The binder covers a largely helical surface of a MarR family transcriptional regulator from Actinomycetes, where exposed hydrophobic side chains lie among charged ones. All structures and outcomes described here come from computational prediction, and none has been measured.

Target sequence: MSSARGTSGVRADLAVEAAAIHVDRSALSVLLSLHTADRPLRIGEIAARMQVVGPHVTRQVNELERRGLVVRVTDPDDQRARLIEATPDSAKATERYIGAIIDWLADALADDITTRLTALDDEPPTASSG

Starting binder sequence: EEEEEEEEEERRRRRRERVRERVRELLRELFSEREVDKFYRAVRQYKNATDPSERSVVLKKILKMLAKVLEEKGEDLDDLAGRILRVLLELQ

Modelled complex:
Amino acid sequence: MSSARGTSGVRADLAVEAAAIHVDRSALSVLLSLHTADRPLRIGEIAARMQVVGPHVTRQVNELERRGLVVRVTDPDDQRARLIEATPDSAKATERYIGAIIDWLADALADDITTRLTALDDEPPTASSG
Amino acid sequence: EEEEEEEEEERRRRRRERVRERVRELLRELFSEREVDKFYRAVRQYKNATDPSERSVVLKKILKMLAKVLEEKGEDLDDLAGRILRVLLELQ
């Protein structure tokens, strides 16, 4: 379990981050929408970003709230409206999860990225301005 | 004994190539060739960044690229997140 560090270490970090969130894919999409927006959102705004119906989002928010990953807050401009806000810990965990995915992609694609970008550097620039 | 090591090493190589191919397929479904080049540059920038602030900015840029292409295809982040997680779990 603790014997490998290199590429295995990256996979272990990703498994830890995935387990730390421990939500299904739809709930993760809610957290990603909140992270991208950088502000609390109404259920309808989350649903629009996810391109799903509101009741689907409500179910995911209820589960996330039960786990302490989001909170409902009152909109100061409309006391009847509830906004969804990621807790600080879940926002940080979401960023670490995304970062672990990108780290893994970078490792998995390292040769392709090097080859592709080296080939582009060797091509003459396309002269559009002369 | 040496043949067994070579066969096991070849199995690891084939597994890594299958993973690369599955990732390439995912990217081709999402991005045009020009968009893939921009995505690759952003991923390299993220990998090379040592400043936490720069790393966070580049990460958000990458996430926005993904969100844009998903919106254009009428897909959502839920589908992408599931595909990525499945590939990651299969490698364990």

The starting binder has four helices. Helix 1 packs against target W104, L105 and L109, helix 2 runs from target G99 to L120, helix 3 meets target E95, I98 and I102, and helix 4 reaches target R11, L14 and W104. Each mutant is made from, and compared with, the best design so far. Edited positions always belong to the binder.

R86→K is predicted to be neutral. Neither arginine nor lysine at this helix 4 position holds a steady contact with the target, and the charge is conserved. Binder V87 loses its packing on target W104 at no evident cost. The starting design is retained.

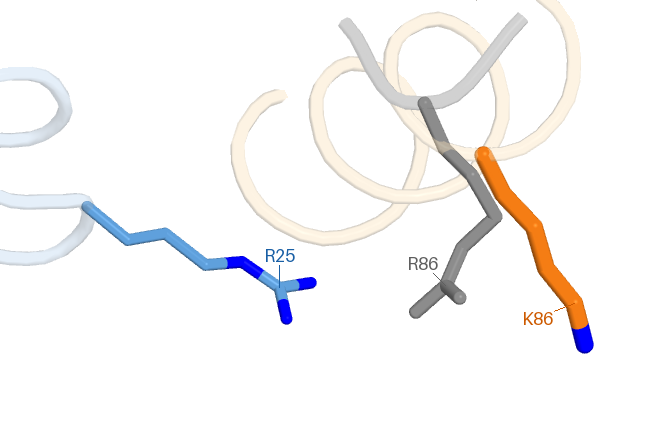
R86→K near target R25, with the old side chain in gray, the new one in orange and the target in blue. Here and below, any dashes link polar atoms that lie close in one sampled model; the discussion ignores those that don't recur across predictions.

With K47→L + I84→D, the modelled interface deteriorates. In helix 2, leucine keeps the packing on target A106 but cannot reproduce the lysine's salt bridge to target D107. In helix 4, aspartate gives up the isoleucine's hydrophobic contact with target I101, and binder V87 and L88 lose contacts nearby. Either edit could be responsible.

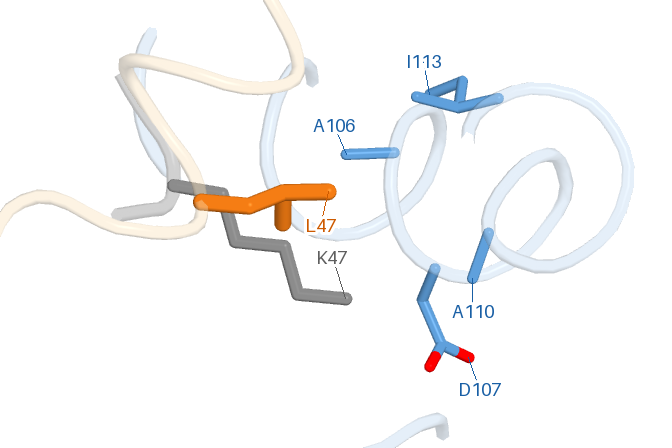
K47→L with target A106, D107, A110 and I113.

Y46→Q has a negative predicted effect. The helix 2 tyrosine packs on target G99 and I102 and hydrogen-bonds to the G99 backbone, whereas glutamine retains only the packing on I102. Glycine leaves a shallow patch on a helix surface, which glutamine may cover less well.

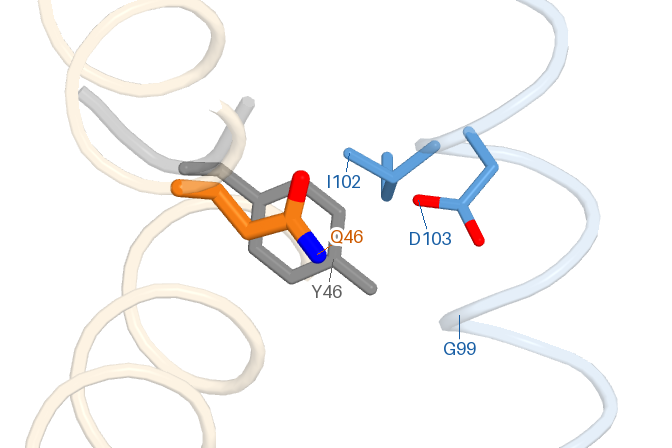
Y46→Q with target G99, I102 and D103.

Y40→D is predicted to be strongly deleterious, and the binder can no longer be placed reliably on the target. The helix 2 tyrosine lies against target I113 and R116. A short, charged aspartate probably cannot replace that broad contact and is poorly suited to an isoleucine neighbor.

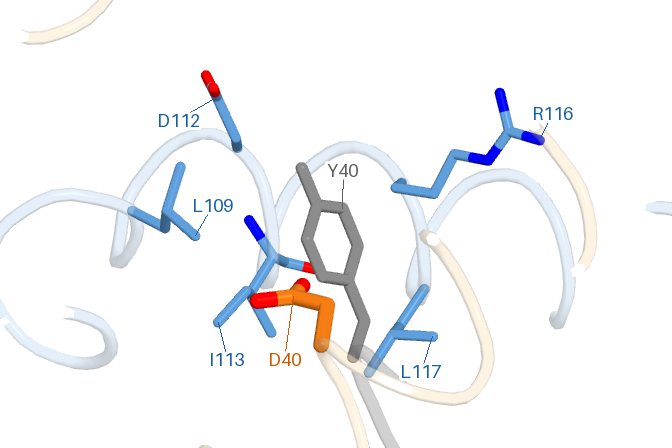
Y40→D laid onto the earlier design's pose, with target L109, D112, I113, R116 and L117.

The modelled interface deteriorates sharply with E33→Q + I62→R, leaving the binding geometry uncertain. Binder E33 in helix 2 only grazes target R116, while I62 in helix 3 packs on target I102. Placing a long, charged arginine at a hydrophobic contact is a plausible cause, although the edits are not separated.

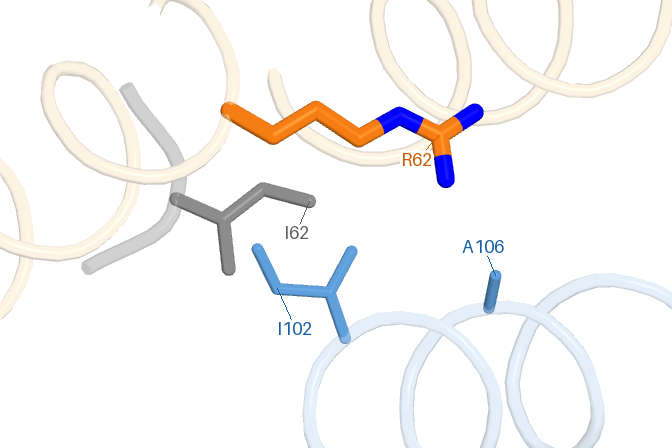
I62→R with target I102 and A106.

For L59→I, the predicted effect is negligible. Isoleucine in helix 3 keeps the leucine's packing on target E95, I98 and I102 but loses G99, and binder Y46 gains a hydrogen bond to target D103. The position appears to tolerate a similar hydrophobic shape. The edit is not carried forward.

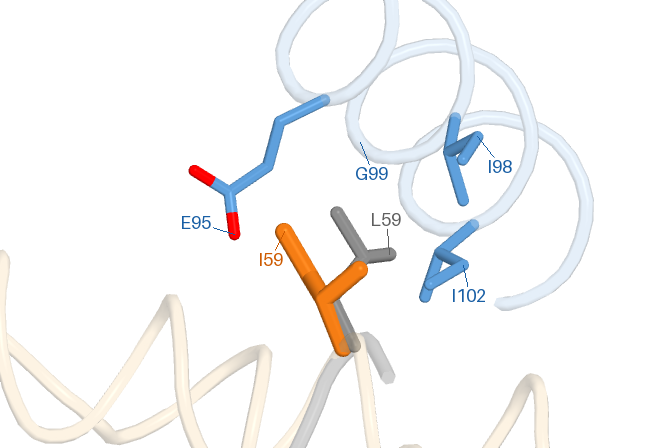
L59→I with target E95, I98, G99 and I102.

Y40→E is predicted to be deleterious, though less severely than aspartate. Glutamate forms a salt bridge with target R116 but loses the ring's packing on I113 and R116, and binder V19 and V23 come away from target W104. Neither the charge pair nor new packing by binder F39, L85 and L89 seems to compensate.

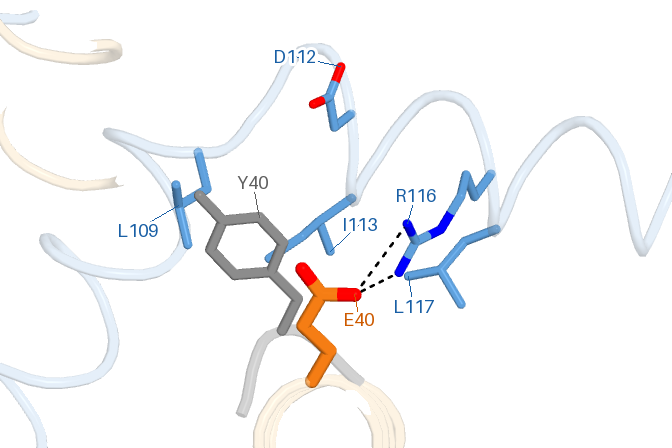
Y40→E with target L109, D112, I113, R116 and L117.

The predicted effect of F39→V + I62→V is negative. Binder F39 in helix 2 has a marginal contact with target L105 that valine does not sustain, while V62 still packs on target I102. Binder V23 also loses target L105, and binder R28 approaches the like-charged target R116. Shrinking both side chains may loosen the hydrophobic packing.

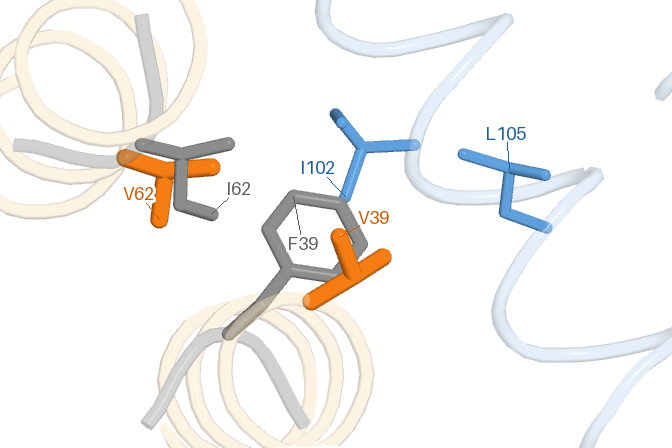
F39→V + I62→V with target I102 and L105.

Y40→W + K60→H makes the modelled interface deteriorate. Tryptophan keeps target I113 and reaches L109 and L117, but leaves R116, and binder V43 loses target I113. In helix 3, histidine packs on target H35 and D38 in place of the lysine's salt bridge to D38. The cost could lie in the bulkier ring, the lost charge pair or both.

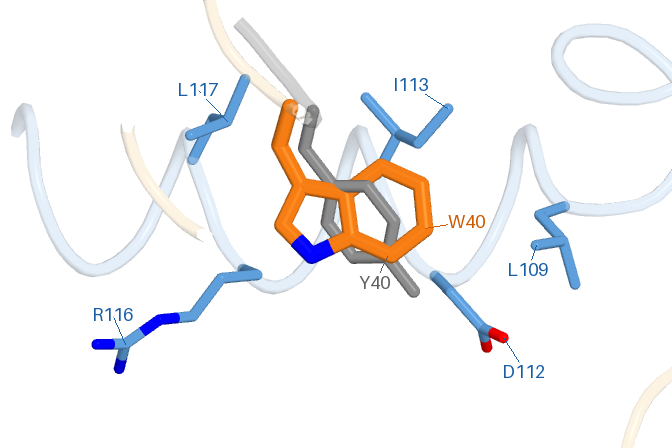
Y40→W with target L109, D112, I113, R116 and L117.

For Y46→K + K60→L, the predicted effect is strongly negative, and no dependable arrangement of the complex emerges. The edits remove both the tyrosine that lies on target G99 and I102 and the charge that pairs with target D38. This mutant alone cannot show which matters more.

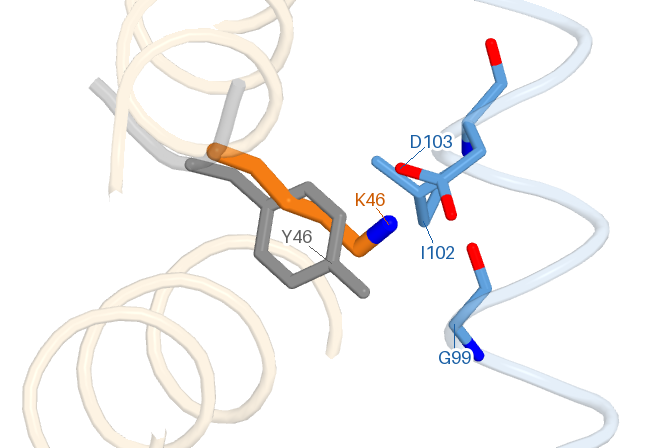
Y46→K laid onto the earlier design's pose, with target G99, I102 and D103.

S56→L is predicted to be deleterious. The helix 3 serine hydrogen-bonds to target E95, whereas leucine has no hydroxyl and finds no lasting contact. Because nothing else changes in the contacts, the lost hydrogen bond is the likely explanation.

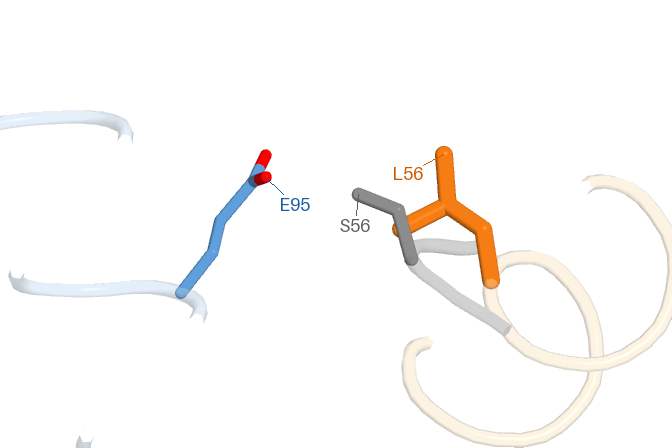
S56→L with target E95.

With R24→H + Q92→Y, the predicted effect is negative. In helix 1, the arginine's salt bridge to target D112 gives way to glancing histidine contacts with L109 and D112. At the C-terminus, tyrosine packs on target T7 and R11, where glutamine only brushes R11. This gain may be outweighed by the lost salt bridge and by packing lost at binder V23, V87 and L88.

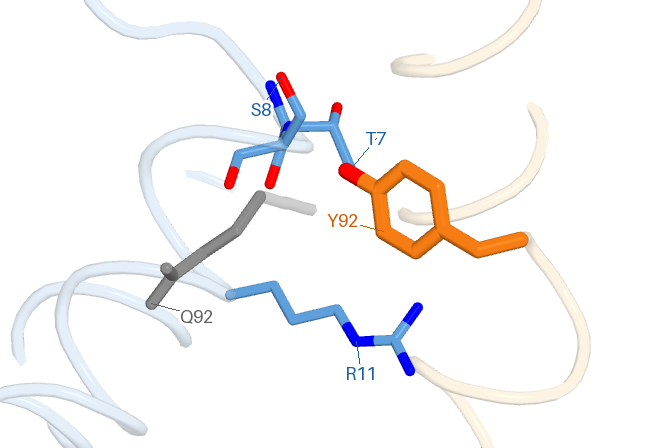
Q92→Y with target T7, S8 and R11, the old binder laid onto the new pose.

R41→L is neutral in the prediction. Both side chains pack on target L117 from helix 2, suggesting that the arginine contributes through its aliphatic stem more than its charge. The starting design remains the best design so far.

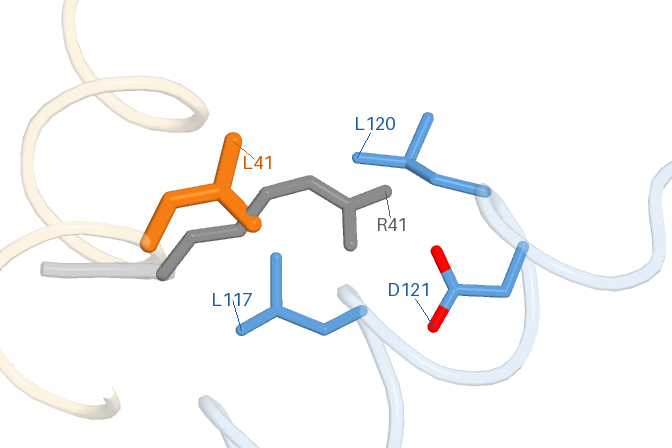
R41→L with target L117, L120 and D121.

The modelled interface improves with L88→G + L89→E. In helix 4, L88 packs on target L14 and W104, while the glycine only skims target Y97. Position 89 has no steady target contact before or after. These contacts do not explain the gain; removing bulk might let the helix settle differently, but neither edit can be credited alone. Both are carried forward.

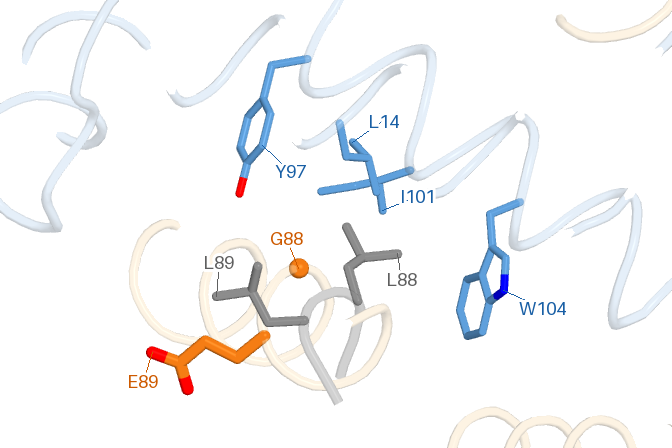
L88→G + L89→E with target L14, Y97, I101 and W104.

V36→L is predicted to be beneficial. Neither side chain at this helix 2 position contacts the target steadily, but other binder residues gain: L27 packs on target L105, R28 forms a salt bridge with target D112, and E33 makes a backbone hydrogen bond with target R116. The effect is probably indirect, perhaps through the packing of helices 1 and 2. This mutant becomes the best design so far.

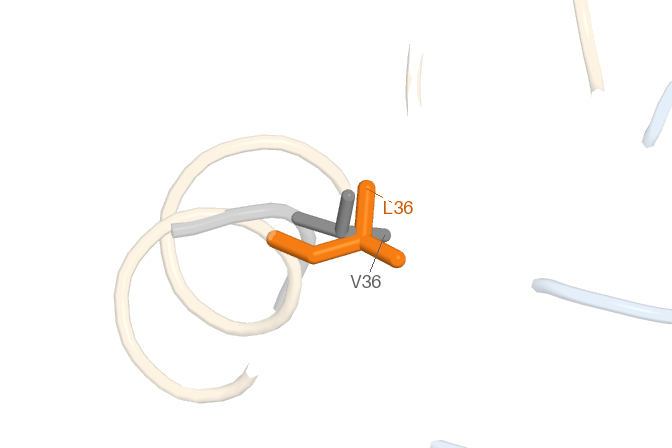
V36→L, with no target residue close enough to be drawn.

Under E33→F + R44→E, the modelled interface deteriorates. Binder E33 now has a salt bridge and a backbone hydrogen bond with target R116, which phenylalanine trades for packing. Also in helix 2, R44 packs on target L117 and pairs with D121, whereas glutamate only grazes target I113 and L117 and has the same charge as D121. Lost charge complementarity at either site could account for the result.

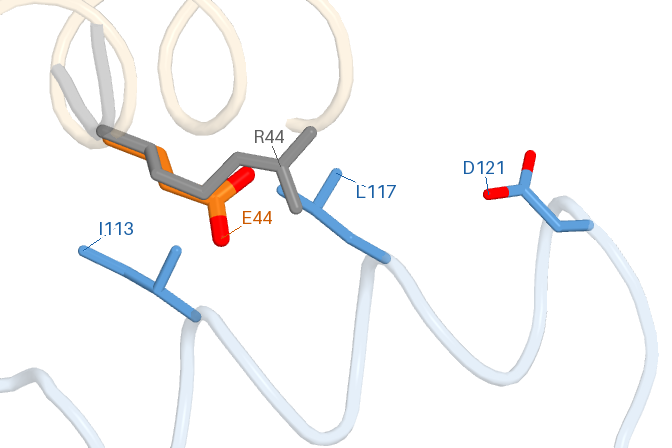
R44→E with target I113, L117 and D121.

Y46→K, now alone, is predicted to be neutral and is not retained. Lysine keeps the packing on target G99 and I102 that glutamine partly lost, and turns packing on target D103 into a salt bridge, although binder L59 loses target I98. This points to K60→L, or the combination, as the cause of the earlier severe result, with the caveat that the background has since changed.

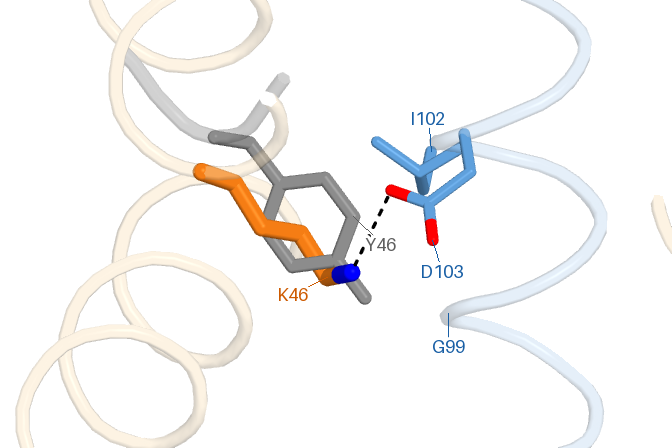
Y46→K with target G99, I102 and D103.

The best design overall carries V36→L + L88→G + L89→E. Its modelled interface is confidently placed and greatly improved over the start.

Final binder sequence: EEEEEEEEEERRRRRRERVRERVRELLRELFSERELDKFYRAVRQYKNATDPSERSVVLKKILKMLAKVLEEKGEDLDDLAGRILRVGEELQ

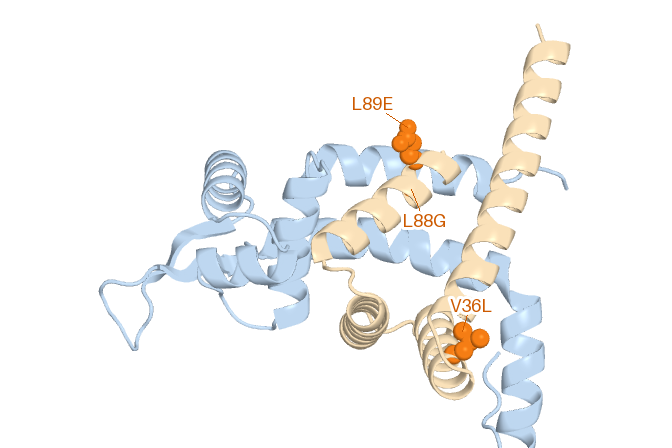
The final complex, with the target in pale blue, the binder in pale orange and the side chains that differ from the start as orange spheres.

For this target, the predictions favor hydrophobic coverage of the surface from I98 to L117. Binder position 40 does best as tyrosine, lying over target I113 and R116, and fares poorly with acidic residues. Position 46 needs a side chain that covers target G99 and I102, as tyrosine and lysine do. Position 59 accepts leucine or isoleucine, and position 41 arginine or leucine. Isoleucine at 62 and 84 appears worth keeping, although both were changed only alongside other edits. In the final model, binder V19, V23, L27 and F39 cover target W104 and L105, and helix 4 packs on target L28, L32 and Y97.

Around this core, the predictions favor complementary polar partners. Binder S56 supplies a hydroxyl for target E95. Binder R24, R44, K47 and K60 pair with target D112, D121, D107 and D38, respectively, and binder E33 pairs with target R116, though the evidence for each of these salt bridges comes from combined edits. The changes to avoid are those that put acids or arginine into the hydrophobic contacts, shrink the side chains around target I102 and L105, or remove these polar partners. Finally, the predictions favor leucine at 36 and glycine with glutamate at 88 and 89, positions that appear to act indirectly and scarcely touch the target.